The starting design is a nanobody set against a Negativicutes transcriptional regulator that contains an XRE-family HTH domain.

Target: MRLKELRLRQNLNQKDIAKYINKTTQAYSLYERGERDPDSATLILLADFFDVSLDYLLGRTDQSKPTIPPVEKASGDLPQEALDRIEEFKDLMRLKYGKNQ

Starting binder: QVQLQESGGGLEQAGDSLRLSCAASGLTIRLYGMGWFRQAPGKEREFVAYIKPVVGRTYYTNSVKGRFTISRDNAKNTVYLQMNSLKPEDTAVYYCARVLGGSLFYWDGGSFYWGQGTQVTVSS

Computed backbone of the complex, before any changes:
């Protein structure tokens, strides 16, 4: 897992990343050393924080960002999962702020 | 004690430019996803622009692509929205927000925080 490399490249402290993922600095340190595996939600947060694909974060590719094959791009439509997440985000916003009316 | 204070709103004519500012205190903006949202009267609040933490890749709703630019000044702890080629349909209250874990496409357990908003009005 490329956590230490990504952190040092951005000149960040472990505490900066721990705050973002809502974990203790000790917990993040264990992830970085490979002594504990992050859960799926934490992995998504880490990939988002460093703006890299999950595959790159895990060391499965040398490309730092997702590459969409030309055939899949030719469809022109967002995957249903992406559309569902957009709606979930809008619903969270409505729930948190929509009752102020 | 996170505070987000928007400023720079006003009355503009179509085709004009305007820059909004969001001064933050109680959080370091480089370390969080930051966004601009807007709400026209009688409509739902909608996403406008987002900047990811650290590297700062940007995202925009389709109606503003090529016209609006989100940016930040980490030294001033301030997020900006540069709005060019304004249209009457851009009329809204604009809100700065800390977005949950960059969750425009992913969800997490973090908290949203909103500013108070700044009014932008664009006349024909």
């Amino acid at each position: 897992m490329r956590l230490k490399e990504l952190r040092l490249r951005q000149n960040l402290n472990q505490k900066d990343i721990a705050k973002y993922i809502n974990k203790t600095t000790q917990a993040y340190s264990l992830y970085e050393r490979g002594e504990r595996d992050p859960d799926s939600a934490t992995l998504i947060l880490l990939a988002d924080f460093f703006d890299v694909s999950l595959d790159y974060l895990l060391g499965r590719t040398d490309q730092s960002k997702p590459t969409i094959p030309p055939v899949e791009k030719a469809s022109g439509d967002l995957p249903q999962e992406a559309l569902d997440r957009i709606e979930e985000f809008k619903d969270l916003m409505r729930l948190k702020y929509g009752k102020n009316q | 004690q996170v505070q987000l204070q928007e400023s720079g709103g006003g009355l503009e004519q179509a085709g004009d430019s305007l820059r909004l500012s969001c001064a933050a205190s109680g959080l370091t903006i480089r370390l969080y996803g930051m966004g601009w949202f807007r709400q026209a009267p009688g409509k739902e609040r909608e996403f406008v622009a987002y900047i990811k933490p650290v590297v700062g890749r940007t995202y925009y709703t389709n109606s503003v692509k090529g016209r609006f630019t989100i940016s930040r000044d980490n030294a001033k702890n301030t997020v900006y929205l540069q709005m060019n080629s304004l249209k009457p349909e851009d009329t809204a209250v604009y809100y700065c927000a800390r977005v949950l874990g960059g969750s425009l496409f992913y969800w997490d357990g973090g908290s949203f925080y909103w500013g108070q908003g700044t009014q932008v009005t664009v006349s024909s």

All structures and binding effects here come from computation rather than experiment. Residues are numbered sequentially along each chain, not by an antibody scheme.

In the binder's CDR1, R30 hydrogen-bonds to target Q10, and L31 rests against target D16. CDR2 lays P53 and V54 across target Q10, Y20 and F49, while its K52 and R57 form salt bridges in the target's acidic D48/D51 patch. CDR3 reaches target Y20, I44 and I86, and framework E44 pairs with target R94.

## Design 1: Two tyrosines

Binder V54 lies against target Q10 and F49, while S103 has no steady partner. What do V54Y and S103Y do?

They bring a large predicted loss, so the starting design remains the current lead. No reliable pose emerges. Tyrosine may be too bulky at position 54, though either edit could be responsible.

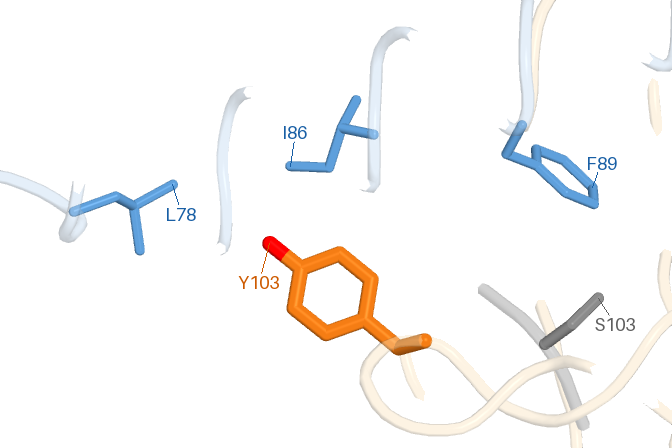
S103Y laid onto the earlier pose near target L78, I86 and F89, with the old side chain gray, the new one orange and target residues blue. These views use one predicted model apiece and draw its polar contacts as dashes; the text goes by what most predictions agree on, which may be fewer bonds.

## Design 2: The CDR3 backbone

Binder G101 hydrogen-bonds to target Y20 through its backbone. What happens with G101P, plus S103G at the unengaged serine?

Predicted affinity increases greatly, and both edits are carried forward. The pose shifts: P101 sits against target Y20, and G103 grazes target Y20 and D48. Proline may stiffen the loop while giving the aromatic ring a nonpolar partner, but the edits' contributions cannot be separated.

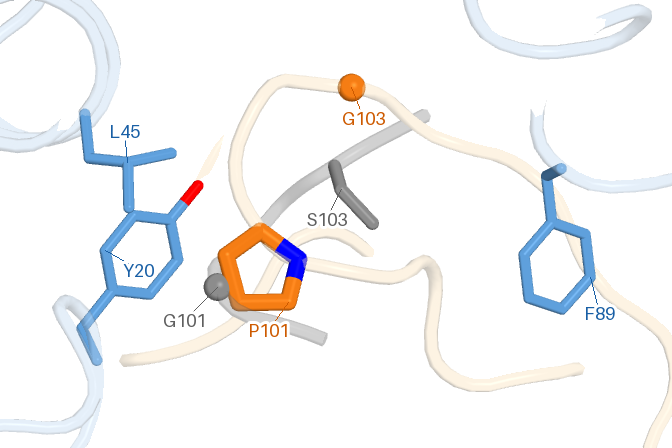
G101P and S103G with target Y20, L45 and F89.

## Design 3: Two acidic side chains

Neither L100 nor F112 of the binder steadily touches the target. Do L100E and F112D matter?

They give a predicted gain and join the current lead. The binder moves, yet neither new residue finds a partner, so contacts do not explain the result.

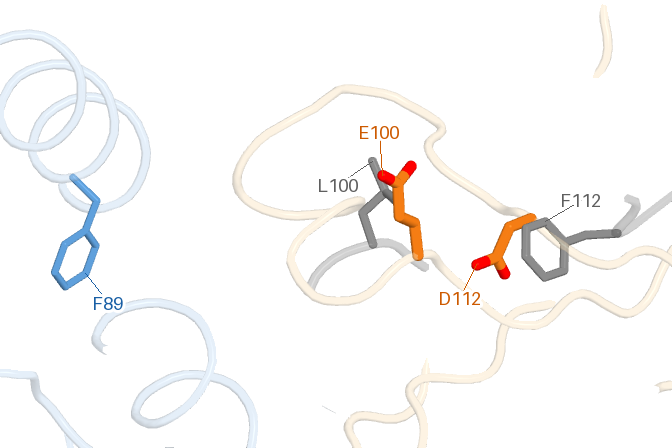
L100E and F112D with target F89.

## Design 4: Replacing two rings

Binder Y32 now leans on target Y20, and Y106 on target F89. How do Y32Q and Y106P fare?

The pair is predicted to destabilize the complex and is dropped. Neither replacement keeps a steady contact, and in the altered pose binder K52 loses its packing against target D48. That shrinking interface is a plausible cause.

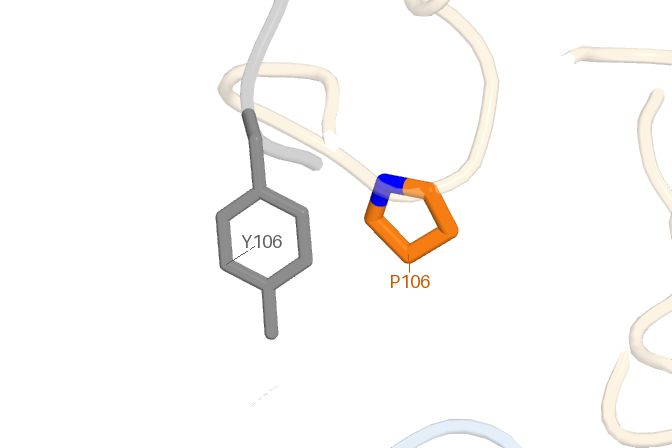
Y106P, with the old binder laid onto the new pose.

## Design 5: Positions 31 and 59

Binder L31 touches target D16, while Y59 has no lasting contact. What would you expect from L31R with Y59I?

Predicted affinity decreases sharply, and the current lead stands. Arginine beside an aspartate might suggest a salt bridge, but there is no dependable pose to support one or to show which edit is costly.

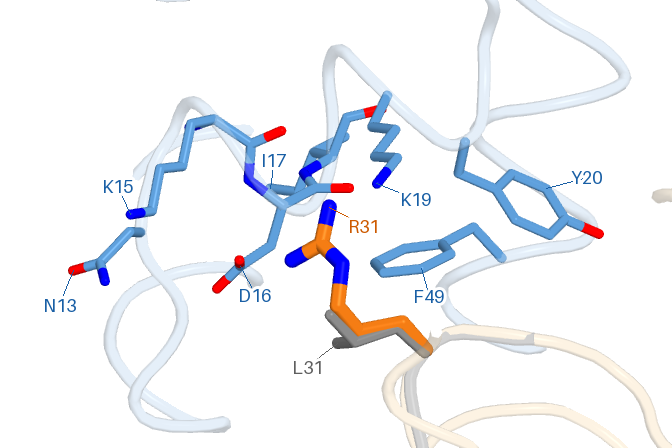
L31R laid onto the earlier pose, near target residues including K15, D16, K19 and Y20.

## Design 6: A hydroxyl in CDR2

Binder V55 only brushes target Q10, F50 and D51. What does V55S change?

Predicted affinity stays about the same, so valine is retained. Serine nestles against target D51 and hydrogen-bonds to it, but the pose adjusts and binder V54 leaves target L12. The two effects may cancel.

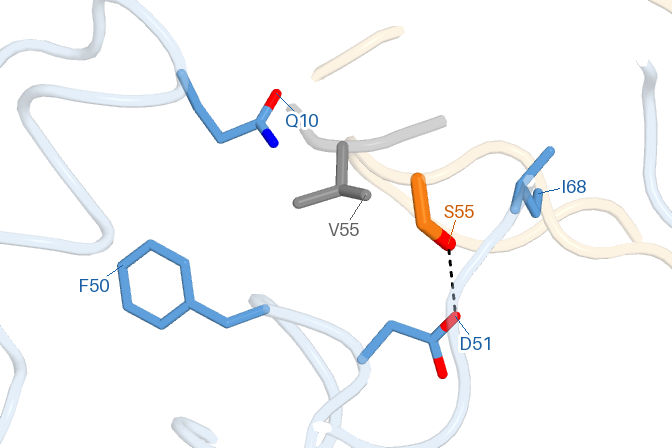
V55S with target Q10, F50, D51 and I68.

## Design 7: One more carbon

Binder V99 makes no steady target contact. Does V99L register?

It does, as a predicted loss, and is not kept. The pose changes, but leucine has no steady partner either, leaving the result unexplained by contacts.

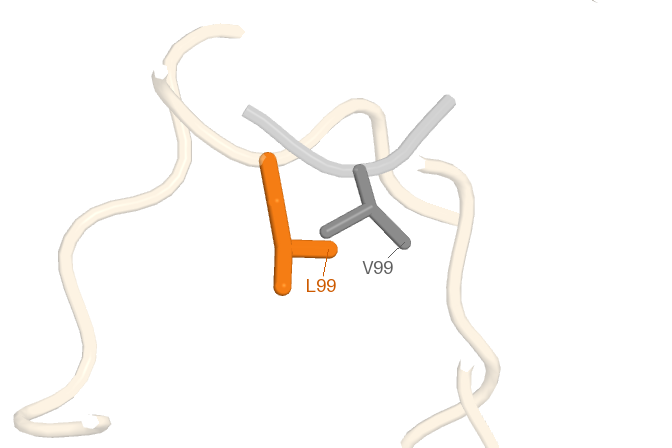
V99L, with no target residue close enough to draw.

## Design 8: An amide in CDR1

Binder R30 hydrogen-bonds to both the backbone and side chain of target Q10. Asparagine also donates hydrogen bonds, so what follows from R30N?

A large predicted loss follows, and arginine stays. In the shifted pose, N30 has no steady hold on the target, probably because it is too short to reach Q10.

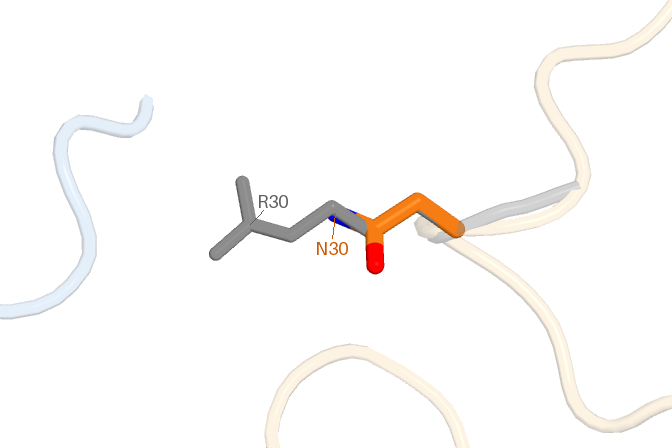
R30N, with the old binder laid onto the new pose.

## Design 9: A flexible side chain

Binder L31 still rests on target D16. How does L31M compare?

Predicted affinity decreases, so leucine remains. The binder repositions, and methionine touches target L12 as well as D16. Leucine's branched, less flexible shape may simply fit better, despite touching fewer residues.

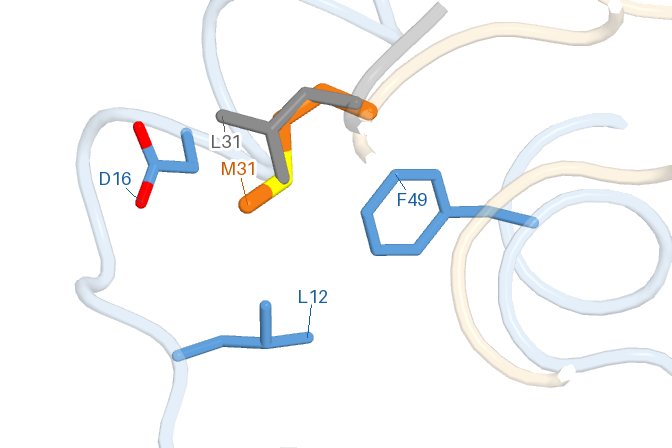
L31M with target L12, D16 and F49.

## Design 10: Polarity in CDR2

Binder K52 forms salt bridges with target D48 and D51, and V54 covers target Q10, L12 and F49. What comes of K52M with V54Q?

They are predicted to destabilize the complex severely and are discarded. The binder cannot be placed with confidence. Removing the positive charge and putting an amide on a partly nonpolar surface could both contribute.

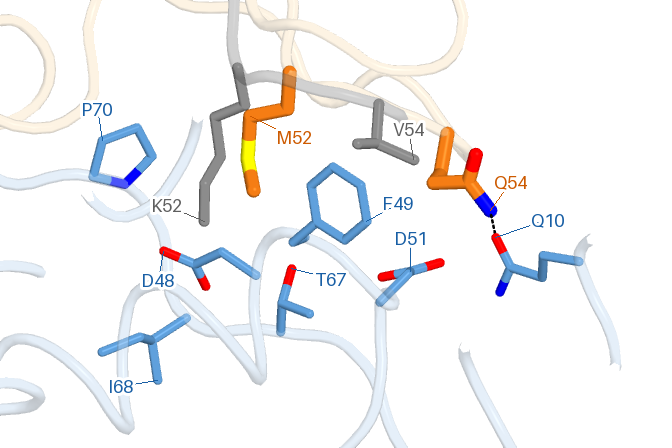
K52M and V54Q with target residues including Q10, D48, F49 and D51.

## Design 11: Two branched residues

Binder Y32 meets target Y20, while G102 skims target Y20, L45 and D48. Where do Y32L and G102T take the design?

The result is a large predicted loss, leaving the current lead unchanged. The pose moves, and neither new residue holds a contact. Losing the ring, the glycine's flexibility or both may be the cause.

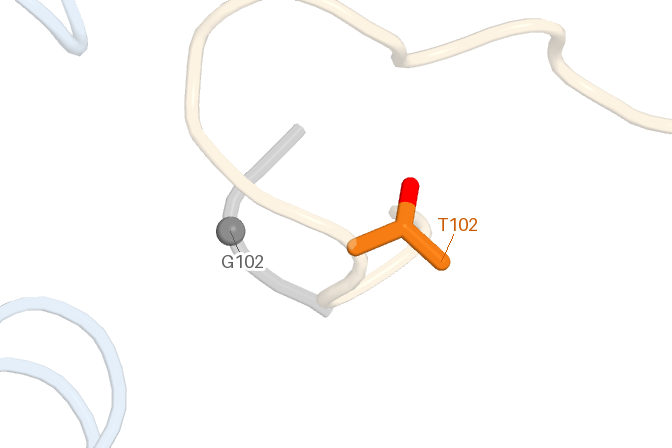
G102T, with the old binder laid onto the new pose.

## Design 12: Positions 53 and 102

Binder P53 sits against target Y20 and F49, and G102 makes only glancing contact. What if P53D accompanies G102H?

Predicted affinity decreases steeply, and neither edit is kept. With no trustworthy pose, reasons are tentative: aspartate may suit the aromatic surface poorly, and histidine may crowd the loop.

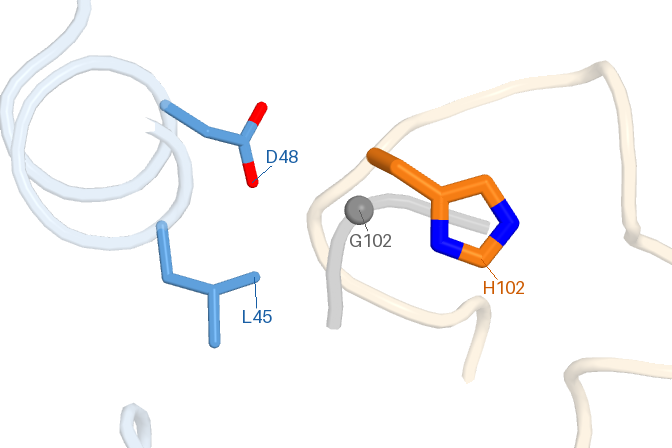
G102H laid onto the earlier pose beside target L45 and D48.

## Design 13: Two nonpolar side chains

Binder R57 forms a salt bridge with target D51, while G102 lies lightly on target Y20, L45 and D48. How do R57V and G102L play out?

They produce a large predicted loss and are set aside. L102 presses against target I44, L45, D48 and F89, but V57 hardly reaches D51. As the pose shifts, binder Y32 and K52 lose their packing against target Y20 and D51, respectively. The new nonpolar contacts apparently cannot make up for what is given up.

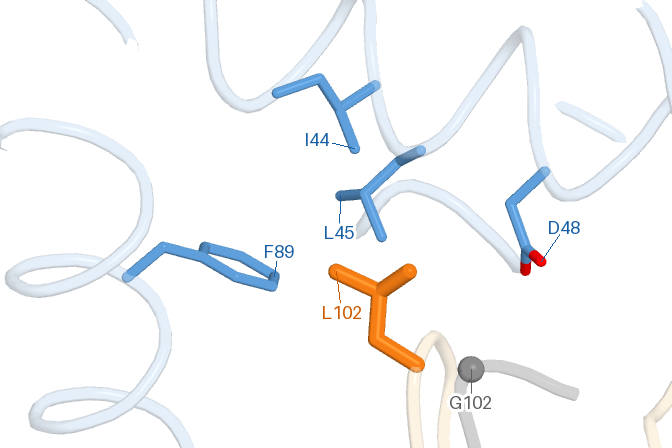
G102L with target I44, L45, D48 and F89.

## Design 14: Tryptophan to aspartate

Binder W107 has no consistent target partner. What does W107D do?

It is predicted to stabilize the complex and enters the current lead. The pose changes, but D107 also lacks a steady contact, so the interface offers no direct explanation.

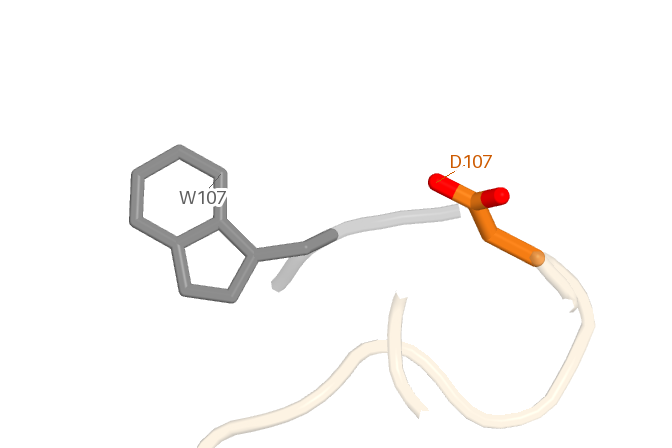
W107D, with the old binder laid onto the new pose.

## Design 15: Positions 32 and 106

Binder Y32 lies against target Y20, while Y106 now has no steady partner. What is the effect of Y32F with Y106R?

Predicted affinity decreases greatly, and both tyrosines stay. F32 touches target K19 and Y20, while R106 remains unengaged. In the new pose, binder V55 meets target D51, but K52 loses its hydrogen bond to the target D48 backbone. That may contribute, though neither edit can be singled out.

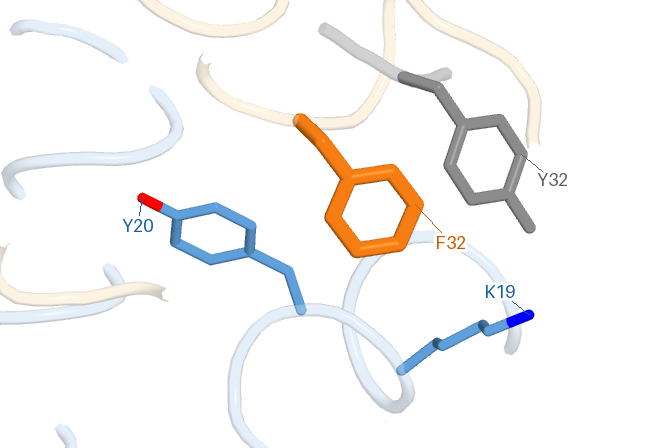
Y32F with target K19 and Y20.

## Design 16: Beside the acidic patch

Binder K52 pairs with target D48 and D51 and bonds to the D48 backbone, while V55 grazes target Q10, F50 and D51. How do K52R and V55S fare together?

Predicted affinity is essentially unchanged, and the current lead holds. R52 keeps the backbone bond and the D51 salt bridge but loses the bridge to D48, while S55 hydrogen-bonds to D51. The shifted binder sets Y59 against target E81 and Y106 against target L78, while V54 leaves target L12. These exchanges seem to balance.

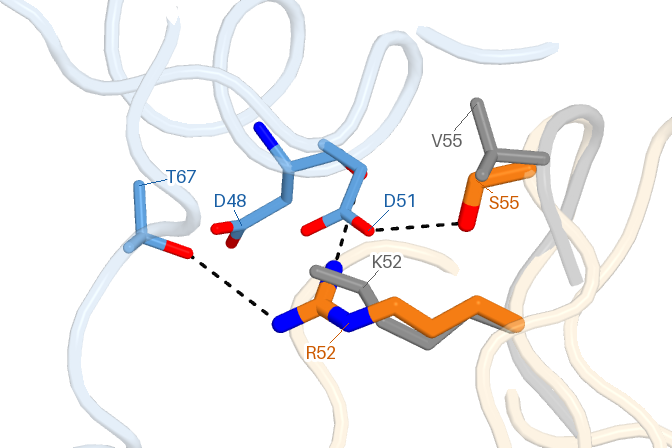
K52R and V55S near target D48, D51 and T67, with the old binder laid onto the new pose.

## What the target favors

The best design overall carries L100E, G101P, S103G, W107D and F112D. It shows a large predicted gain over the start, with a confidently modelled interface.

Final binder: QVQLQESGGGLEQAGDSLRLSCAASGLTIRLYGMGWFRQAPGKEREFVAYIKPVVGRTYYTNSVKGRFTISRDNAKNTVYLQMNSLKPEDTAVYYCARVEPGGLFYDDGGSDYWGQGTQVTVSS

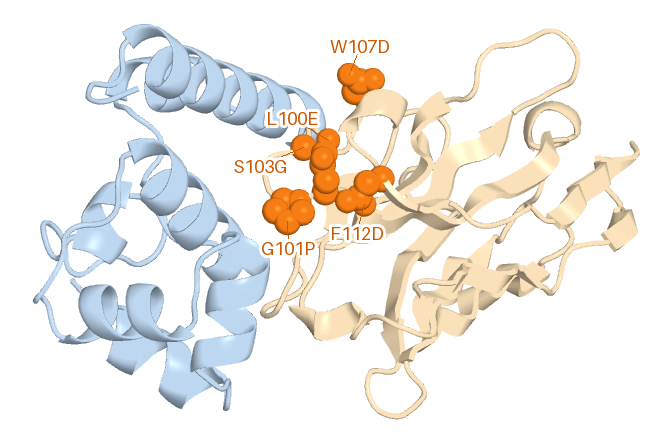
The whole final complex, with the target pale blue, the binder pale orange and side chains that differ from the start as orange spheres.

The predictions favor a long hydrogen-bond donor, arginine, at binder position 30 for target Q10, and leucine at 31 against target D16. They favor positive charges at binder 52 and 57 facing the target's D48/D51 patch. Binder Y32, P53 and P101 gather around target Y20, and compact V54 covers target Q10, L12 and F49. Among these positions, only 30 and 31 are tested by single edits, so the other preferences are less certain.

Away from the contacts, the predictions favor acidic residues at binder 107 and, jointly, at 100 and 112, for reasons that remain unclear. They argue against shortening R30 or enlarging V99 and, from paired edits, against removing the CDR2 positive charges, replacing Y32 or P53, or enlarging V54 or G102. Above all, they favor preserving the hold on target Q10, Y20, D48, F49 and D51 over adding contacts at its expense.